Mutating a nanobody against a bacterial dehydratase

The target is a putative bacterial pterin-4-alpha-carbinolamine dehydratase.

Target sequence: MSKLSESEVAELLTALTDWELDPESGAIVRHLEFPTFADAIQFVNRVAQDADDHDHHPDIDIRYRRLKVALISHDVGGLTKRDSRMARLIDEQVRRSGM

Starting nanobody binder, numbered sequentially along the chain: QVQLQESGGGLVQAGGSLRLSCAASGSTFRIGDMGWYRQAPGKEREQVAGISLDGRTKYADSVKGRFTISRDNDTVYLQMNSLKPEDTAVYYCAAEDLFSPRPSDDLAYWGQGTQVTVSS

A model of the two together, with the target as the first chain:
């Protein structure tokens, strides 16, 4: 899977307006906050199913009801289309959560 | 912003083989799943084969064991072996747009088609 160029990443981010690039890691990151811890865990479980279905998994940091979700393709040291697909799926799960 | 172009169609005798290719150009980073579709005269268009972004494949029952889909990034191929007269159709390449998901029978990007004719 080919690494996206800087211009392709820039275009990706115009479509993924809730995601931002972390310049230190090269990952795209979304921060989320839920009404309760249980809501956050339920969201994580839905994302996990999508990640397994597509064989591409985000890095997820859980602090109580706050999440940091990061996507990067570690095998290429940058972003690929798999990160774009998963970011889209995660955005859909956010929408389904009523946020 | 994405253009798809098929090649490799033509006339072949029953039992023969053809290899179709589909090249993508433009904003190809948007391309996700890809597939081959066909439409014979008087029939509805049907999916012949599909291939996911991560390489998982599926096939129509009518071509299983005879056709093989593969991809190299955004170039997709269809190897067609043991061709039958009923495989005669216009074959289309199609692709998903990762940022505008659509049903598999109404994908975002379509080629203009290539004719495959199998004579008995």
């Amino acid at each position: 899977m080919s690494k996206l160029s800087e211009s392709e990443v820039a275009e990706l981010l115009t479509a993924l307006t809730d995601w931002e690039l972390d310049p230190e890691s090269g990952a795209i990151v979304r921060h989320l906050e839920f009404p309760t811890f249980a809501d956050a865990i339920q969201f994580v479980n839905r994302v996990a199913q999508d990640a397994d279905d597509h064989d591409h998994h985000p890095d997820i940091d859980i602090r109580y009801r706050r999440l940091k979700v990061a996507l990067i393709s570690h095998d290429v040291g940058g972003l690929t289309k798999r990160d774009s697909r998963m970011a889209r799926l995660i955005d859909e799960q956010v929408r389904r959560s009523g946020m | 912003q994405v253009q798809l172009q098929e090649s490799g169609g033509g006339l072949v005798q029953a039992g023969g083989s053809l290899r179709l290719s589909c090249a993508a150009s433009g904003s190809t980073f948007r391309i996700g799943d890809m597939g081959w579709y066909r439409q014979a005269p008087g029939k509805e268009r049907e999916q012949v084969a599909g291939i996911s972004l991560d390489g998982r494949t599926k096939y129509a029952d009518s071509v299983k064991g005879r056709f093989t889909i593969s991809r190299d990034n955004d170039t997709v191929y269809l190897q067609m072996n043991s061709l039958k007269p009923e495989d005669t159709a216009v074959y289309y390449c199609a692709a998903e747009d990762l940022f505008s998901p659509r049903p598999s029978d109404d994908l975002a990007y379509w080629g203009q088609g290539t004719q495959v004719t199998v004579s008995s």

All structures and outcomes here are computed, with binding judged from how predicted complexes score rather than from measurements.

Q: What happens when the binder's CDR1 takes R30W and I31N together?

A: The variant ranks far lower than the starting design, which remains the baseline. R30 only grazes target E11, while the backbone of I31 hydrogen-bonds to target K81. With both replaced, the binder cannot be placed reliably, and neither mutation can be blamed alone.

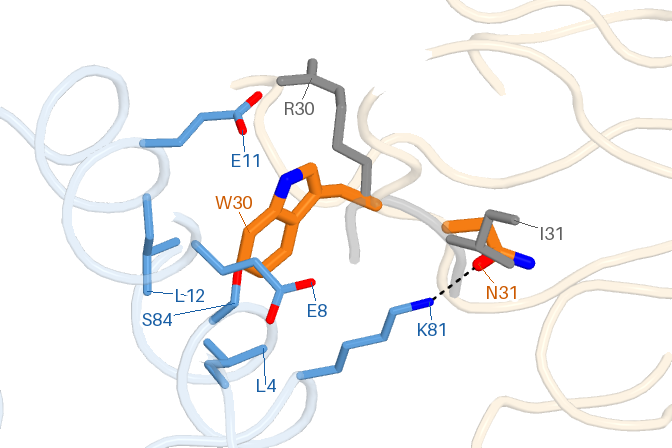
R30W and I31N with target E8, E11 and K81, showing old side chains in gray, new ones in orange and target residues in blue. Each close-up shows one of several predicted models, with close polar atoms joined by dashes; the discussion ignores those that don't recur across predictions.

Q: How does the binder fare with G32P in CDR1 and L98H in CDR3?

A: It is a much poorer predicted binder. G32 lightly contacts target R85, and L98 rests against target K81 and R85, but the variant has no dependable docking. Proline restricts the backbone and histidine is more polar than leucine, so either could be responsible.

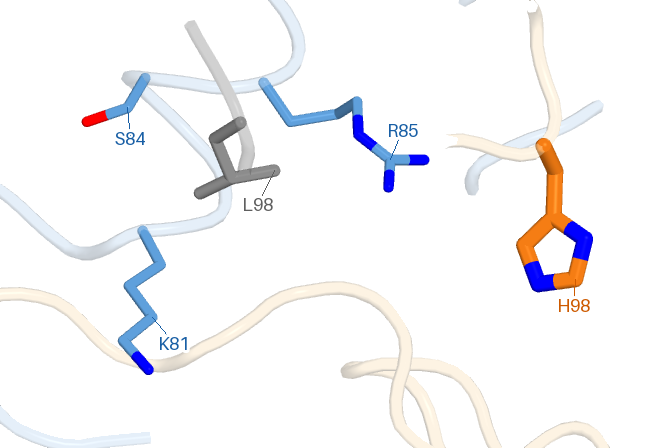
L98H, overlaid on the earlier pose, with target K81, S84 and R85.

Q: What does reversing a charge in CDR2 with D54R do?

A: It is predicted to be severely damaging. Binder D54 sits at the edge of contact with target H54, D55 and R82, and the arginine variant finds no convincing placement. A positive side chain beside target R82 is plausibly repelled.

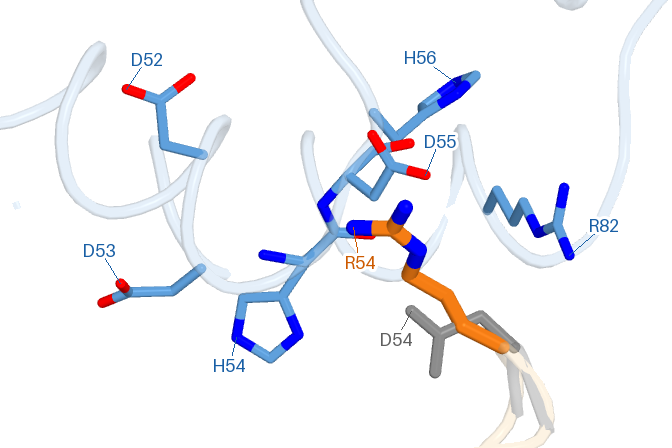
D54R, overlaid on the earlier pose, with target H54, D55 and R82.

Q: What comes of pairing L53I in CDR2 with P103V in CDR3?

A: The pair ranks higher and becomes the baseline. I53 keeps the leucine's contacts with target M1, K81 and R82, while V103 leans on target R88, where proline had no lasting contact. Binder R30 gains a salt bridge to target E11, and the backbones of binder D97 and L98 gain hydrogen bonds to target R88 and S84, respectively. Binder F99 lets go of target A15 and S84. CDR3 may be settling more closely, but the mutations are not tested separately.

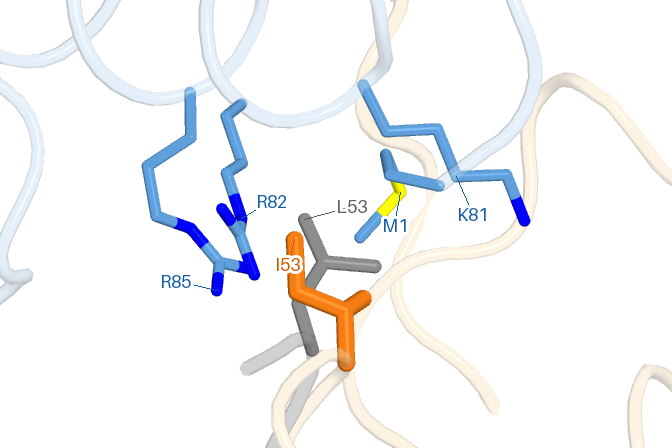
L53I with target M1, K81, R82 and R85.

Q: How does D54P in CDR2 compare with this baseline?

A: It is far inferior by the score. Binder D54 now forms a salt bridge with target R82, whereas proline merely brushes target H54. Neighboring binder I53 also loses its contact with R82. As with D54R, the result suggests that a negative charge matters here.

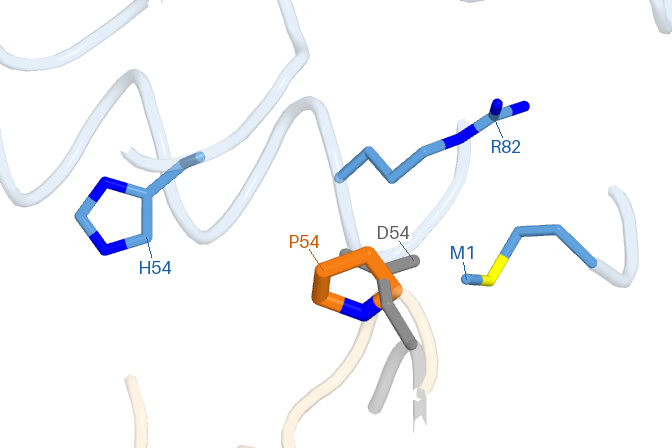
D54P with target M1, H54 and R82.

Q: What is the effect of R102D in CDR3?

A: It is computed to be unfavorable. Binder R102 lies against target R95 despite their shared positive charge. Aspartate keeps the backbone hydrogen bond to target R88 but loses the R95 contact. The long arginine's packing seems to be worth more than relief from repulsion.

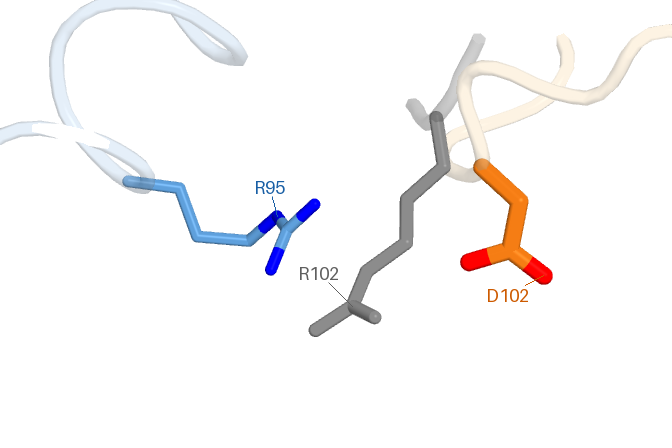
R102D with target R95.

Q: How does the polar substitution L98Q in CDR3 turn out?

A: It ranks much lower. Leucine lies along target K81 and R85, whereas glutamine trades that packing for hydrogen bonds involving target S84, R85 and R88. Binder D97 and R102 lose their backbone bonds to R88. Lysine and arginine have hydrocarbon stems beneath their charged tips, and covering those stems probably matters more than the new polar contacts.

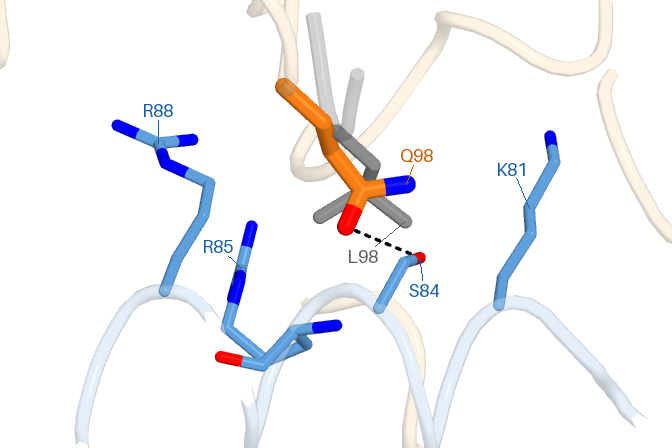
L98Q with target K81, S84, R85 and R88.

Q: What follows from P101L in CDR3?

A: The result is a poorer predicted binder. Proline touches target A15, but leucine holds no consistent contact. Although binder F99 reaches A15 instead, backbone hydrogen bonds disappear from binder L98 to target S84 and from binder S100 and R102 to target R88. The proline ring may help shape the loop.

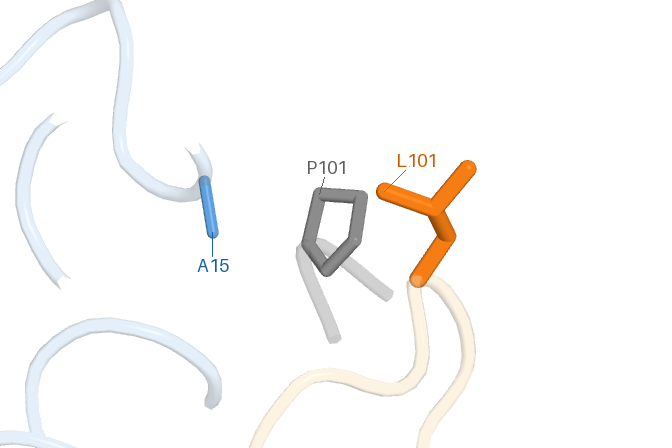
P101L with target A15.

Q: What about D97S, also in CDR3?

A: This mutation is predicted to be highly damaging. Binder D97 hydrogen-bonds to target R88 through its backbone, which serine could also do, yet the modelled complex becomes uncertain. That contact does not explain the loss, though the negative charge may suit this arginine-rich surface.

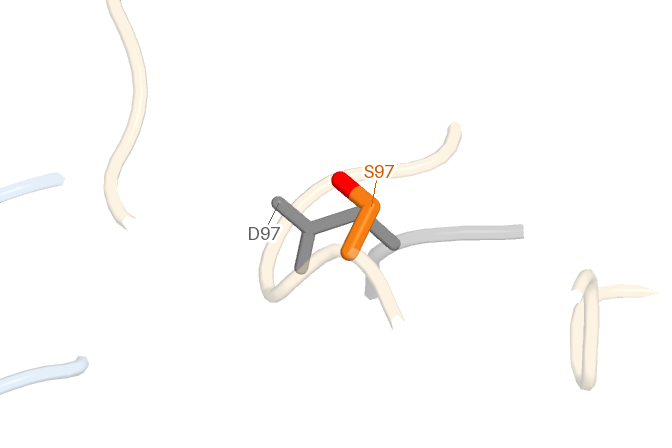
D97S, with no target residue near enough to draw.

Q: Does adding a methyl group in CDR3 with S100T matter?

A: Yes, the variant is inferior by the score. The backbone of binder S100 hydrogen-bonds to target R88, but threonine only skims that residue. The backbone bonds from binder L98 to target S84 and from binder R102 to R88 also go. A larger side chain may disturb the loop's fit.

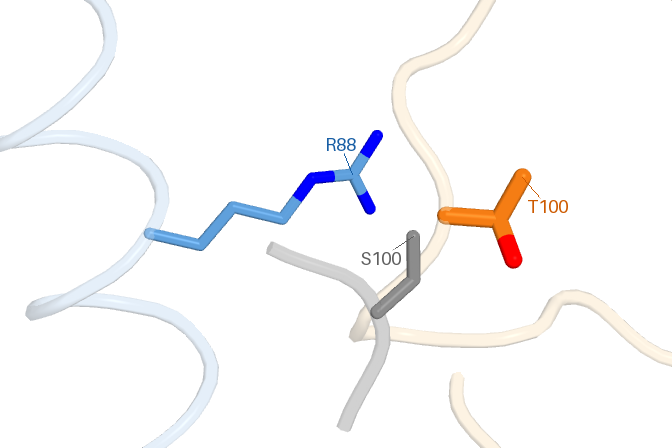
S100T with target R88.

Q: How does P101T in CDR3 fare?

A: It ranks lower. Threonine preserves proline's contact with target A15, but adjacent binder R102 no longer lies against target R95. Together with P101L, this suggests that proline's contribution is to position its neighbors, since touching A15 is not enough.

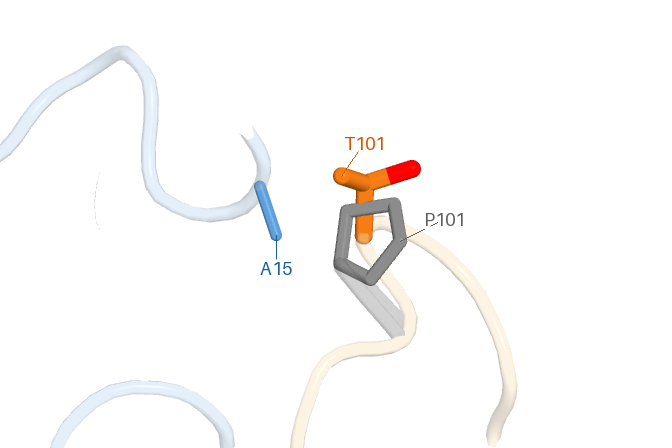
P101T with target A15.

Q: What happens with an acid in CDR3, introduced by L98D?

A: It is computed to be strongly unfavorable. Leucine's packing against target K81 and R85 and its backbone bond to target S84 give way to an unreliable placement. Aspartate might seem a match for these positive neighbors, but the site appears to need nonpolar surface.

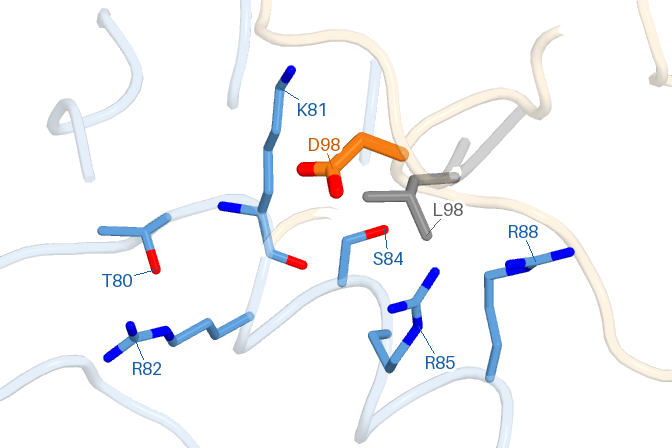
L98D, overlaid on the earlier pose, with target K81, S84, R85 and R88.

Q: What does S100K in CDR3 change?

A: It gives a poorer predicted binder. Lysine keeps serine's backbone hydrogen bond to target R88, but binder R102 loses its own bond to R88, and binder V103 no longer rests there. Like threonine, lysine is larger than serine and may unsettle the following stretch of loop.

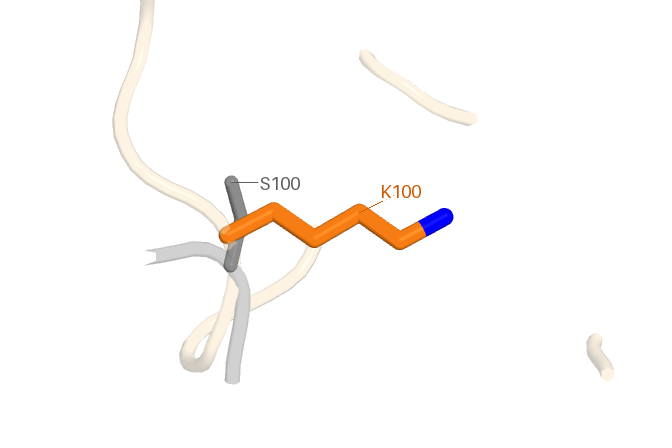
S100K, with the earlier binder overlaid on the new pose and no target residue near enough to draw.

Q: How does S52D in CDR2 affect the ranking?

A: The variant is superior by the score and is carried forward as the baseline. Serine had no persistent target contact, and aspartate only just reaches target R85. Around it, binder I53 gains packing against R85 and binder D54 gains a salt bridge to it, while binder D33 and E96 lose theirs. The backbone of binder V103 also bonds to target E92. The added negative charge may draw R85 toward CDR2.

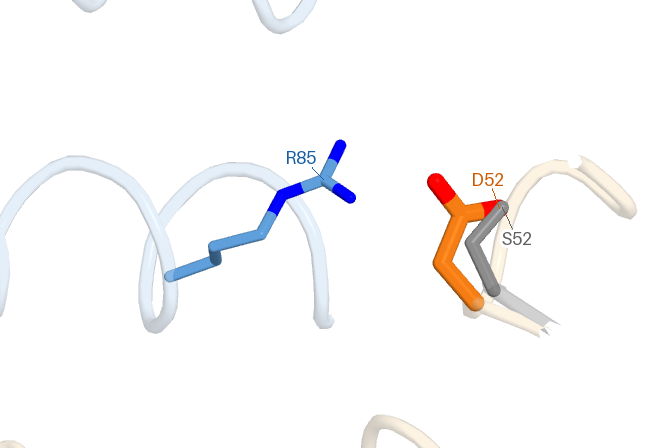
S52D with target R85.

Q: What is the outcome of D97W in CDR3?

A: It ranks far below the baseline. The aspartate's backbone bonds to target R88, whereas the tryptophan variant has no trustworthy pose. Since both small serine and bulky tryptophan fare badly, losing the carboxylate is a likelier shared cause than size.

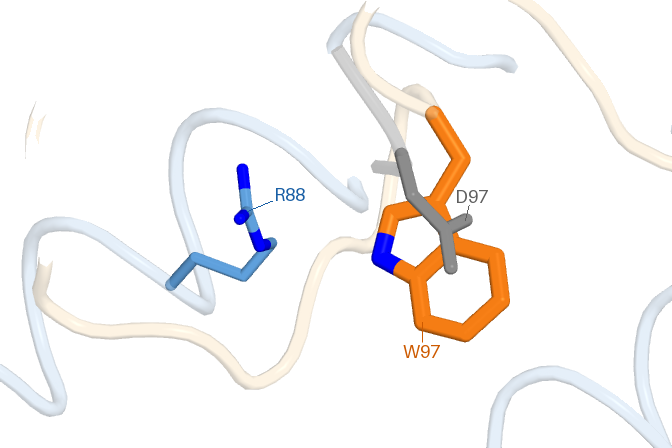
D97W, overlaid on the earlier pose, with target R88.

Q: What happens when F29G removes an aromatic ring from CDR1?

A: The mutation is predicted to be advantageous, and it joins the baseline. Phenylalanine lay against target E8 and E11, while glycine makes a backbone hydrogen bond to E8. Binder F99 gains contacts with target E8 and S84. Removing the ring may let both loops sit closer to the target's helices.

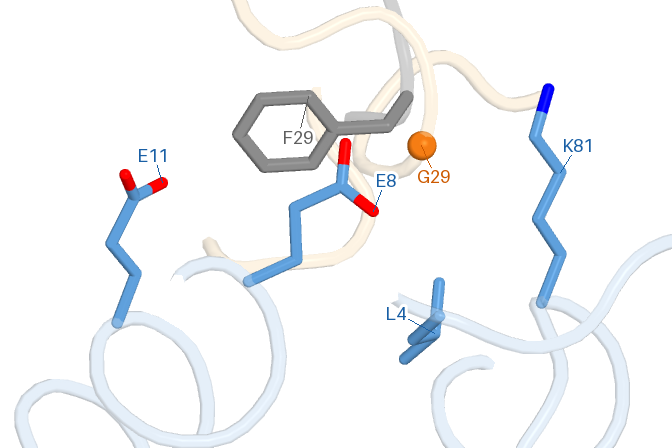
F29G with target L4, E8, E11 and K81.

Q: How does G29R, at the same position, compare?

A: It is a far poorer predicted binder. In place of glycine's backbone bond to target E8, arginine forms a salt bridge with E8 and hydrogen bonds involving target S2, K3 and K81. However, binder T28 and framework D74 lose their hold on K81, and binder F99 leaves target L4. A large residue here seems to displace more useful contacts.

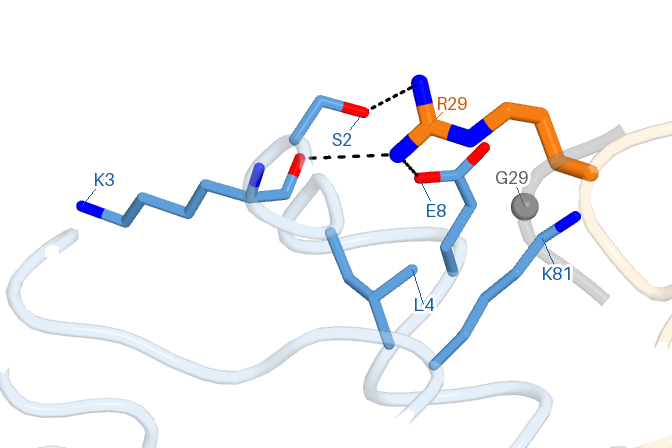
G29R with target S2, K3, L4, E8 and K81.

Q: What does a positive charge in CDR3, introduced by L98K, do?

A: It is computed to be very unfavorable. With leucine's packing against target K81 and R85 gone, the binder cannot be docked with any certainty. Repulsion may contribute, but glutamine and aspartate also rank far lower, which points to the loss of hydrophobic character.

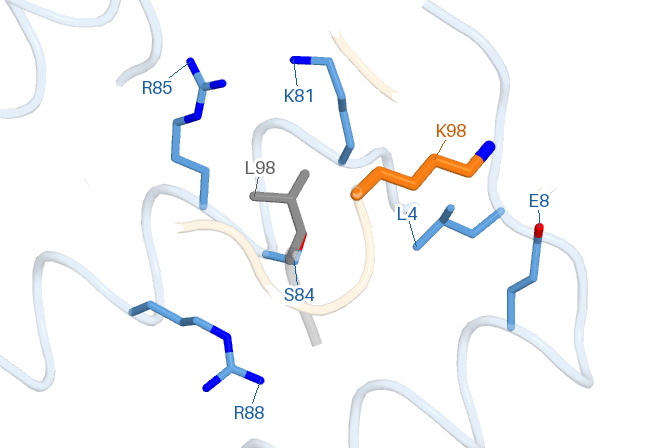
L98K with target K81, S84, R85 and R88.

Q: What results from D33R in CDR1 together with D54N in CDR2?

A: The pair is inferior by the score, so the baseline stands. Binder position 33 has no stable target contact before or after. Binder D54 exchanges its salt bridges to target R82 and R85 for asparagine's hydrogen bonds to R85 and the backbone of target H54. Binder V103 also loses its bond to target E92. Both mutations make the binder more positive opposite a positive patch, though their effects cannot be separated.

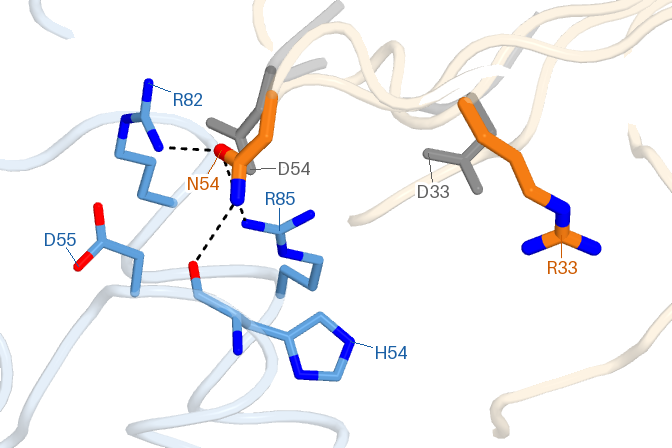
D54N and D33R with target H54, D55, R82 and R85.

The best design overall carries F29G, S52D, L53I and P103V. It ranks far higher than the start, and its interface is predicted with confidence.

Final binder sequence: QVQLQESGGGLVQAGGSLRLSCAASGSTGRIGDMGWYRQAPGKEREQVAGIDIDGRTKYADSVKGRFTISRDNDTVYLQMNSLKPEDTAVYYCAAEDLFSPRVSDDLAYWGQGTQVTVSS

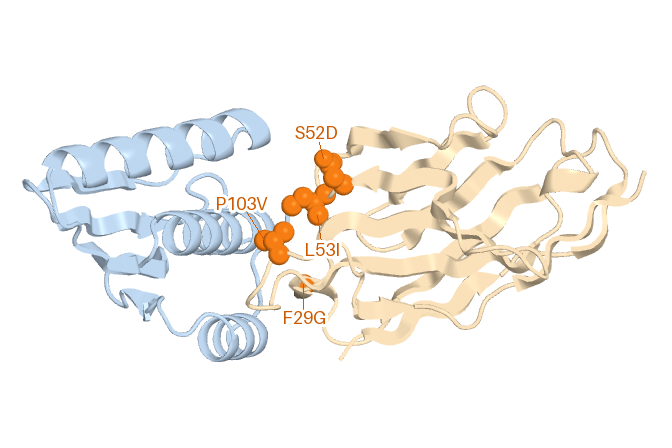
The final complex, with the target in pale blue, the binder in pale orange and side chains that differ from the start as orange spheres.

The predictions favor a binder that meets the target's positive helical stretch of K81, R82, R85 and R88 with both acidic and nonpolar groups. Binder D54 pairs with R82 and R85, supported by binder D52, while binder D74 pairs with K81 and binder E96 with R88. Binder L98 and I53 cover the stems of K81 and R85, and binder F99 lies across target L4, E8, E11, L12 and S84.

In CDR3, the predictions favor keeping aspartate at 97, small serine at 100, proline at 101 and arginine at 102, a segment whose backbone grips target R88, with V103 reaching target E92. In CDR1, they favor glycine at 29 beside target E8, with binder R30 paired to target E11.

They disfavor polar or charged replacements for binder L98, loss of the acids at binder positions 54 and 97, and larger side chains at 29 and 100. New hydrogen bonds or salt bridges are not predicted to pay off when they cost the surrounding fit.